# Fitting a nanobody to a phosphatase-like domain

How can one protein surface complement greasy helix side chains, charged arginines and glycine-rich loops with exposed backbone, all at once? That is the problem posed by this site on the phosphatase-like domain of a beta-lactamase hydrolase-like protein from Alphaproteobacteria. Every structure and outcome described here is computed rather than measured.

Target sequence: MTDFRRVTDDLSVSPQIRVEDVEEAARQGFRTIINNRPDGETPDQPPSREIEAAAQAAGLAYFHIPVTGGPTPQQVETTGKVLADAARPVLAFCRSGTRSIVTWSLCQAASGARPRDELVELGRQAGYDLSGVLGG

Starting nanobody: QVQLQESGGGLVQAGGSLRLSCAASGRTDGIFRVAWFRQTPGKEREFVAAILTYIGLTLYADSVKGRLTISRGNAKNTVSLQMNVLKPDDTAVYYCAAYTMPGDDINAYWGQGTQVTVSS

The predicted pose of the binder on its target:
């Protein structure tokens, strides 16, 4: 059972996915996967290369943009370029989805695409508290 | 763990200026955001300003826009709040908060606060 959490029409976030979840993402219509989790955080974690291979086999674009701590300026810039150019909708994941939605929200705030109050509310509706990032 | 020390508070006349400083010590390498809040007795803490330290994005409450400026301080691991054109309504205890994201958890560490008093 997958736990893909819709944030917008163009973006969903998820906790760690399994290799077999990539086919379900393709079936649900996702076109791009972003992996925000560094390899080796837990012993049972699927390596990025295995998820990438499954994404390629399913015809999905794949990007590994690992985040440790808060995302770096380079990671926000790289994520913004991927989100602007990649086939939609996008599925982004890390361990719980938090780093994925935080990175996305910083891209939105930095570009001015959405007001920060809207970003916090979208996060809340998806099950994430972004007030510690963008809120007052 | 992170420890925070605010400084720079005091008594100032309306229209005056103060510069608050927040110095972080301990495990500071994971701090991605520093924010200032203020509180008057009997009320909830009110957001004032924040800086996202990795990307330099600054955020302000509407009530302080144009008068207060958050920035990185000159000293290592410091953040400053420049407060101009102060009003009696700015009287409060000002707290800084530092935010870390170990794994997927967002944690906040708080300073003890510094009093700002603006006389009419």

Residues are numbered sequentially along each chain, not by an antibody scheme. Changes are always in the nanobody, either in its binding loops (CDR1, CDR2 and CDR3) or alongside them. Each variant is compared with the parent sequence, meaning the best design up to that point.

## 1. What does Leu59Asp do?

Prediction: The change is strongly deleterious. Leu59 in CDR2 rests against target Arg116. Aspartate keeps that contact and adds a salt bridge, while the backbone of binder Thr58 gains a hydrogen bond to the same arginine. These gains do not explain the result; perhaps they cannot repay the loss of nonpolar surface and the cost of stripping water from a carboxylate.

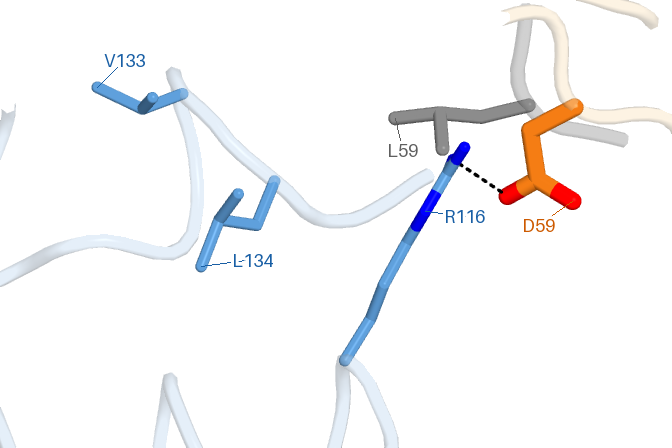
Leu59Asp beside target Arg116, Val133 and Leu134, with the old side chain gray, the new one orange and target residues blue. Dashes in these pictures mark polar contacts in a single prediction; the text goes by what most predictions agree on, which may be fewer bonds.

## 2. How do Phe32Gly and Gly103Asp fare together?

Prediction: The pair is strongly deleterious. Phe32 in CDR1 lies against target Val133, and glycine gives up that contact. In CDR3, Gly103 only grazes target Arg99, and aspartate finds no lasting partner. Losing the ring is a plausible cause, but the two effects cannot be separated.

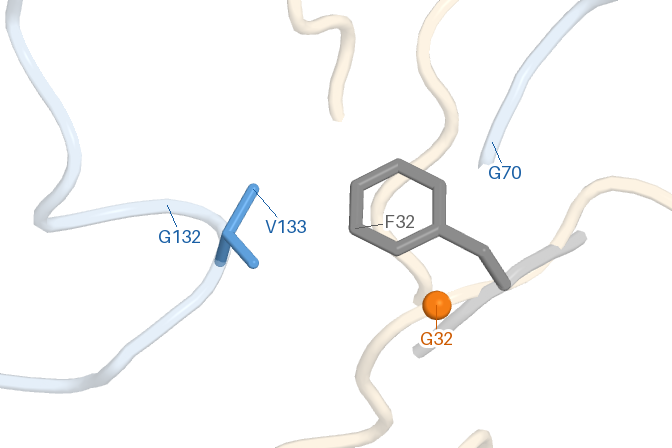
Phe32Gly with target Gly70, Gly132 and Val133.

## 3. What follows from Phe32Gln with Ile106Leu?

Prediction: The effect is strongly deleterious, and the complex cannot be modelled reliably. In the parent sequence, Phe32 covers target Val133, while Ile106 in CDR3 brushes Val133 and Asp129. A polar amide may suit that valine poorly, though the leucine could also contribute.

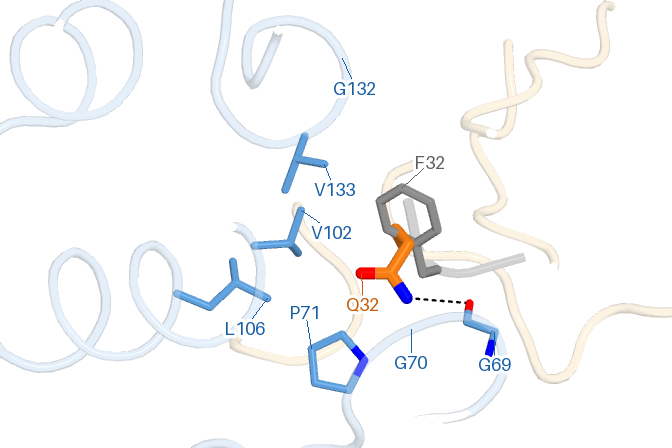
Phe32Gln near target Pro71, Val102, Leu106 and Val133.

## 4. What happens with Asp104Trp?

Prediction: This single change is strongly deleterious. Asp104 in CDR3 forms salt bridges with target Arg95 and Arg99 and hydrogen bonds with Ser96, including its backbone. Tryptophan still touches both arginines but loses these polar bonds. The target loop resembles a phosphate-binding cradle, which would explain a preference for a small anion.

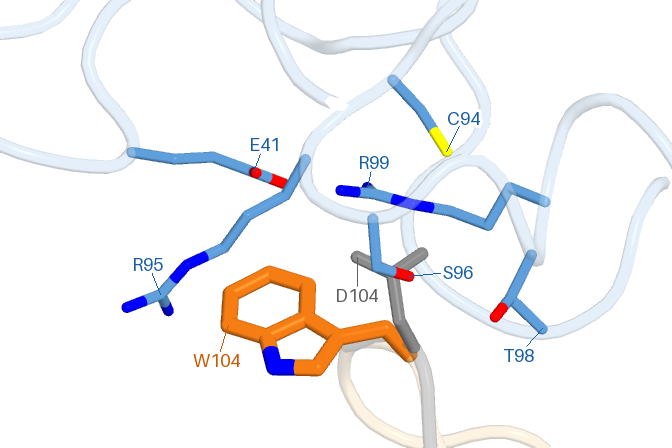
Asp104Trp with target Arg95, Ser96, Thr98 and Arg99.

## 5. How does Arg33Ser with Tyr99Lys compare?

Prediction: Together they are strongly deleterious. Arg33 in CDR1 lies along target Gly132 and Val133 and hydrogen bonds to the backbone of Val133 and Gly135. Serine, apparently too short, loses those bonds. In CDR3, Lys99 meets target Gly132 more closely than tyrosine does, without rescuing the variant.

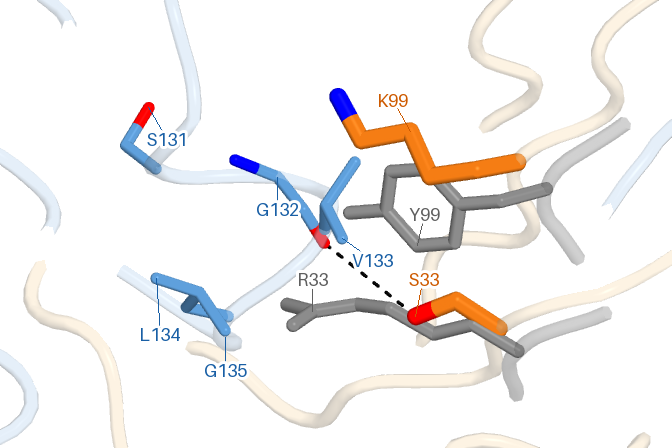
Arg33Ser and Tyr99Lys beside target Gly132, Val133 and Gly135.

## 6. What does Arg33Ala do alone?

Prediction: Alanine is strongly deleterious. It loses the arginine's hydrogen bonds and scarcely reaches target Val133. Binder Phe47, in the framework, and Leu52, in CDR2, gain contacts, while Leu59 loses target Arg116. With only one change made, the damage traces to removing the arginine side chain.

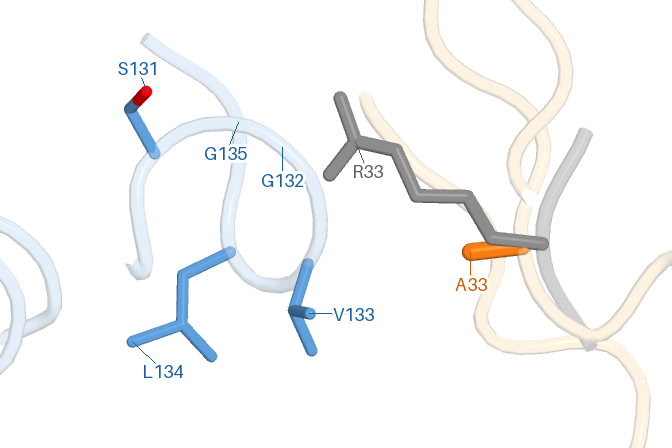
Arg33Ala along target Ser131 to Gly135.

## 7. And Arg33Ile?

Prediction: The change is deleterious, though less so than alanine. Isoleucine keeps the contact with target Val133 but has no side-chain donor for the target backbone. Nonpolar bulk seems to replace only part of what arginine supplies.

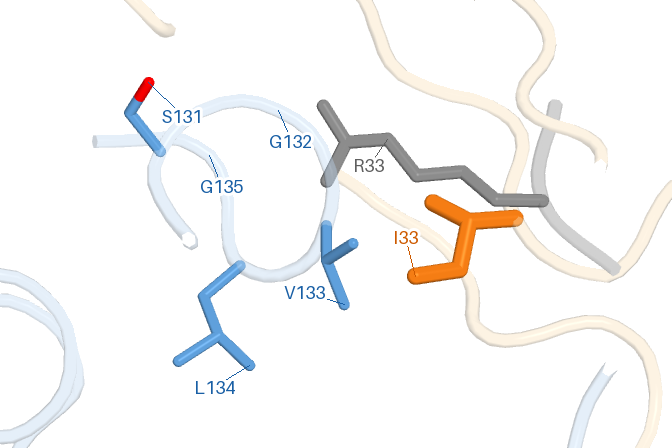
Arg33Ile along target Ser131 to Gly135.

## 8. What comes of Arg33Lys with Leu57Ile?

Prediction: This variant is deleterious. Lysine hydrogen bonds to the backbone of target Gly132 and Gly135 but loses the arginine's hold on Val133. In CDR2, Ile57 firms up leucine's faint contact with target Ala109. Either change could carry the cost.

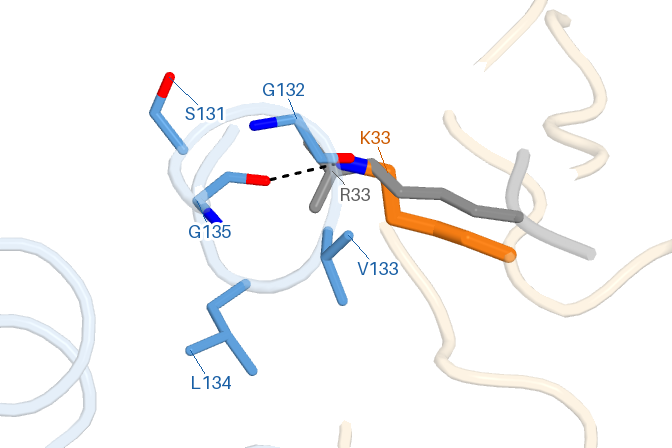
Arg33Lys with target Gly132, Val133 and Gly135.

## 9. What is the effect of Tyr54Trp?

Prediction: The change is neutral, and the parent sequence stays. Tyr54 in CDR2 lies over target Gly70, Pro71 and Pro73. Tryptophan keeps those contacts and adds Thr72, suggesting that either flat ring suits this proline-rich surface.

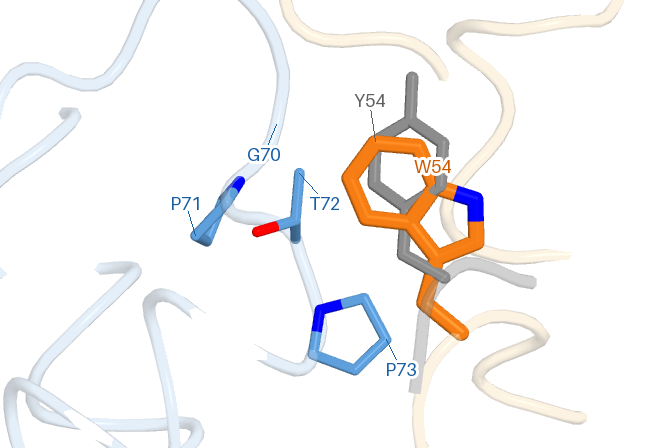
Tyr54Trp over target Gly70, Pro71, Thr72 and Pro73.

## 10. How do Arg33Lys and Tyr99Leu fare together?

Prediction: The pair is neutral and is not carried forward. Lysine again bonds to the backbone of target Gly132 and Gly135, and Leu99, like tyrosine, only skims Gly132. A long cationic donor can evidently serve at position 33. The contrast with variant 8 points to the accompanying changes, without showing whether Ile57 hurts or Leu99 compensates.

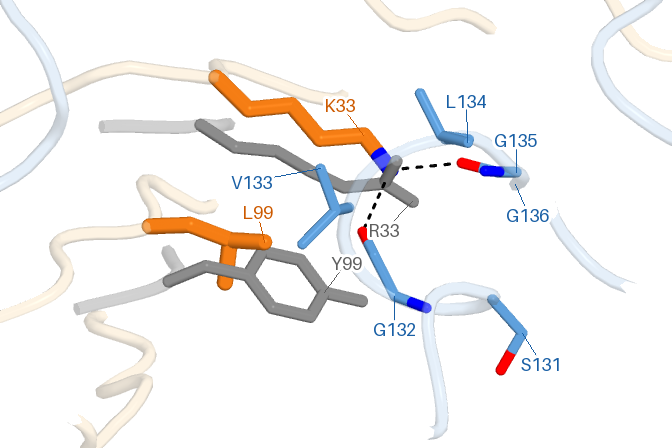
Arg33Lys and Tyr99Leu near target Gly132, Val133 and Gly135.

## 11. What happens with Met101Asp and Asp105Tyr?

Prediction: The combination is strongly deleterious and yields no trustworthy binding arrangement. In the parent's CDR3, Met101 nestles among target Gly70, Pro71, Arg99 and Val102, whereas Asp105 has no stable partner. A carboxylate may be costly in that largely nonpolar niche, but the tyrosine's role is unresolved.

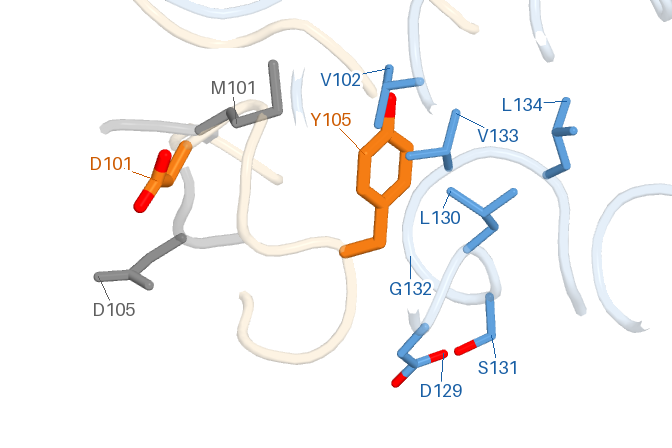
Met101Asp and Asp105Tyr, laid onto the parent's pose, near target Val102 and Asp129 to Leu134.

## 12. What follows from Arg33Ala with Asp104Ser?

Prediction: The outcome is strongly deleterious, with the nanobody's placement left uncertain. The variant removes both the arginine that bonds to the target backbone near Val133 and the carboxylate between target Arg95 and Arg99. Alanine is already costly alone, so serine's share is unknown.

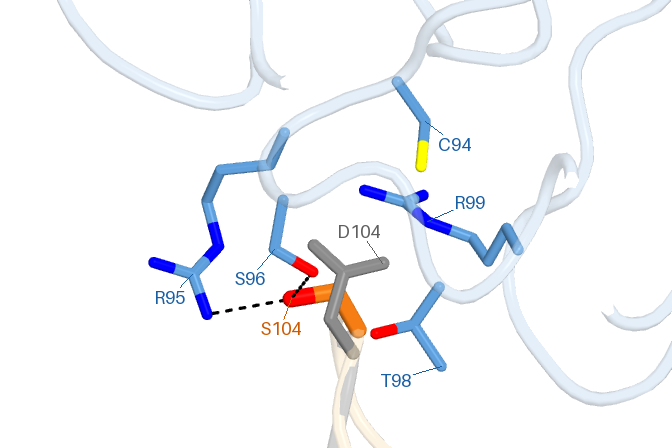
Asp104Ser with target Arg95, Ser96, Thr98 and Arg99.

## 13. How does Phe32Thr with Leu59Arg compare?

Prediction: These changes are strongly deleterious. Threonine loses the ring's contact with target Val133 and merely grazes Gly70. Arg59 stays against target Arg116, bringing like charges together. Either lost packing or repulsion could be responsible.

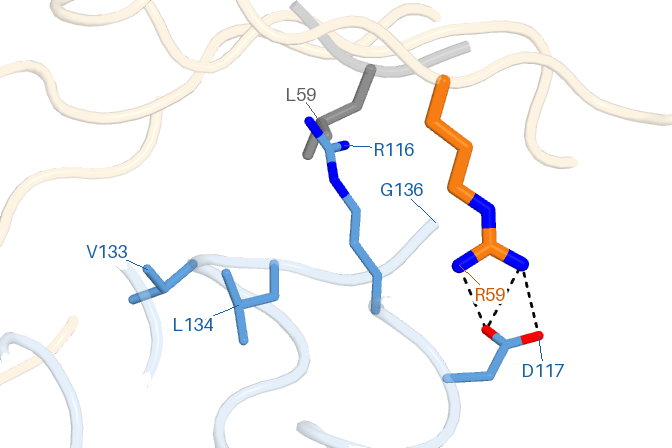
Leu59Arg near target Arg116, Asp117 and Leu134.

## 14. What comes of Tyr99Gly with Ile106Leu?

Prediction: The pair is strongly deleterious, and no dependable complex emerges. The original residues touch the target only lightly, around Asp129, Gly132 and Val133, so lost contacts explain little. Glycine may loosen CDR3, although Ile106Leu also appears in the similarly uncertain variant 3.

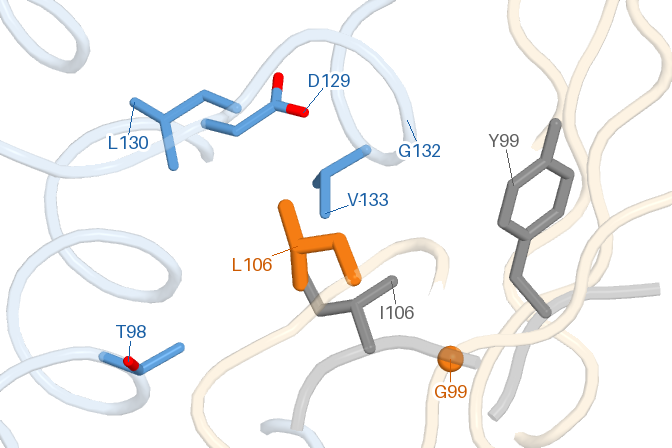
Ile106Leu and Tyr99Gly near target Asp129, Gly132 and Val133.

## 15. What do Phe32Tyr and Met101Leu do?

Prediction: The pair is beneficial and becomes the parent sequence. Tyrosine preserves the aromatic contact with target Val133. Leu101 keeps target Arg99 and Val102, trades Gly70 and Pro71 for Thr98, and forms a backbone-to-backbone hydrogen bond with Gly69. Binder Asp104 also gains a bond to the target's Arg95 backbone. Both changes conserve side-chain character and may refine the fit, but neither can be credited alone.

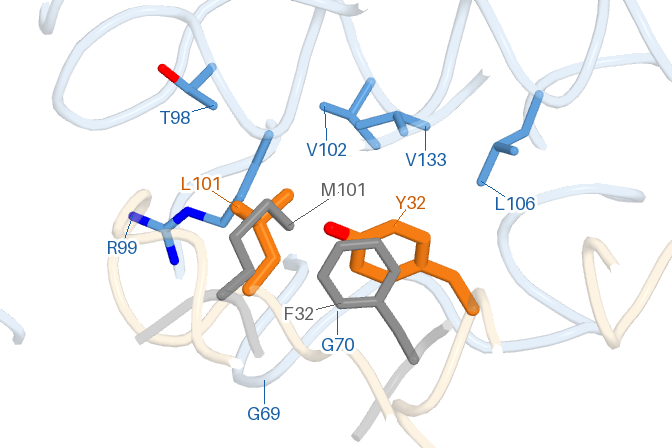
Met101Leu and Phe32Tyr with target Gly69, Thr98, Arg99, Val102 and Val133.

## 16. What is the effect of Leu59Trp with Tyr99Phe?

Prediction: This combination is beneficial, and both changes are kept. Leu59 now touches target Arg116 and Gly135; tryptophan adds Leu134 and a hydrogen bond to the Gly135 backbone. Phe99, like tyrosine, only brushes target Gly132. Binder Leu52 gains target Leu106 and Leu134, while Leu57 shifts from target Ala109 to Arg116. An indole, offering a broad face and a donor, is the likelier contributor, though it is not tested alone.

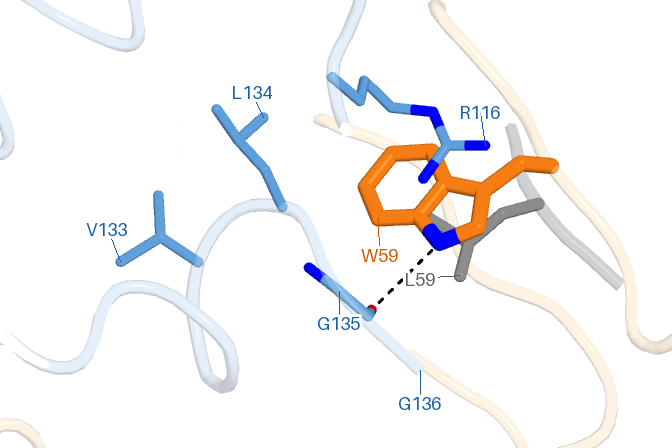
Leu59Trp with target Arg116, Leu134 and Gly135.

## 17. What happens with Ile55Leu?

Prediction: The change is beneficial and joins the parent sequence. Both side chains, in CDR2, rest on target Ala110, so the visible differences lie elsewhere. Binder Tyr54 gains target Glu77 and Ala110, and Tyr32 gains Pro71, while Trp59 eases away from Gly135. Moving the branch point farther from the backbone may let the loop settle better.

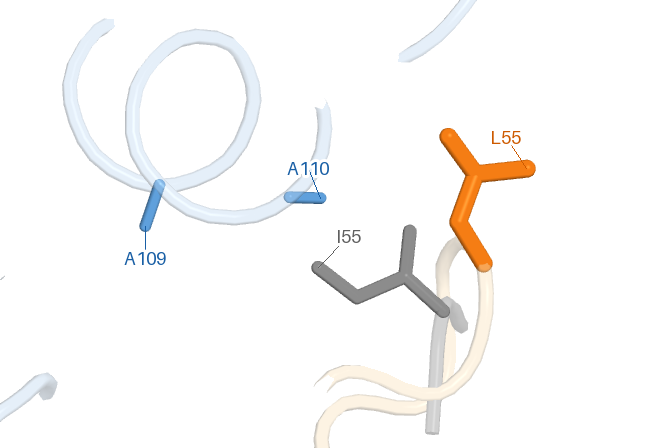
Ile55Leu beside target Ala109 and Ala110.

## 18. How do Gly30Glu and Leu101Gln fare together?

Prediction: They are strongly deleterious, and the parent sequence stays. Gly30 in CDR1 skims target Gly69 to Pro71, while Leu101 bonds to Gly69 and lies against Pro71, Arg99 and Val102. Neither replacement holds a lasting contact, and binder Tyr32 and Leu52 lose packing too. Glutamate may crowd the target loop, or glutamine may be too polar for the niche.

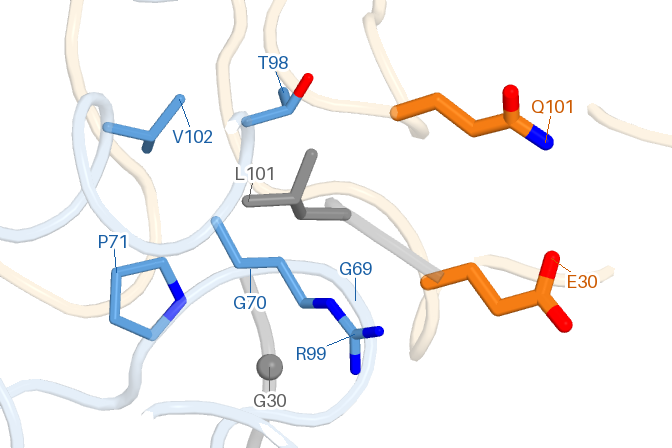
Leu101Gln and Gly30Glu near target Gly69, Gly70, Pro71, Arg99 and Val102.

## The resulting design

Variant 17 is the best overall, carrying Phe32Tyr, Ile55Leu, Leu59Trp, Tyr99Phe and Met101Leu. Its interface is modelled confidently, and the combined changes are predicted to be strongly beneficial relative to the start.

Final nanobody: QVQLQESGGGLVQAGGSLRLSCAASGRTDGIYRVAWFRQTPGKEREFVAAILTYLGLTWYADSVKGRLTISRGNAKNTVSLQMNVLKPDDTAVYYCAAFTLPGDDINAYWGQGTQVTVSS

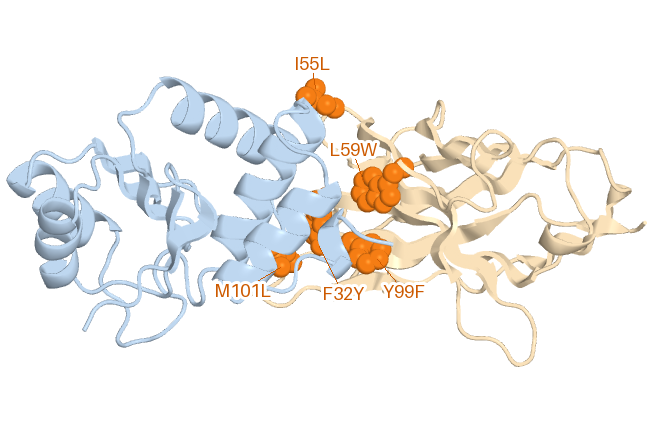
The final complex, with the target pale blue, the nanobody pale orange and side chains that differ from the start as orange spheres.

## What this target wants

The predictions favor two polar anchors on the binder. Asp104 supplies a compact anion for target Arg95, Ser96 and Arg99. Position 33 needs a long cationic donor for the target backbone from Gly132 to Gly135, with arginine better supported than lysine.

Around these, they favor aromatic and aliphatic packing: a ring at 32 on target Val133, a ring at 54 near Pro73, leucine at 55 on Ala110, tryptophan at 59 against Arg116 and Leu134, and leucine at 101 against Val102. The evidence at 32, 59 and 101 comes largely from paired changes.

They disfavor shortening Arg33, replacing Asp104 with a bulky ring, losing the ring at 32, and placing charge at 59 or polar side chains at 101. A target arginine does not always call for an acid: here, adding a salt bridge to Arg116 is predicted to make the design much worse.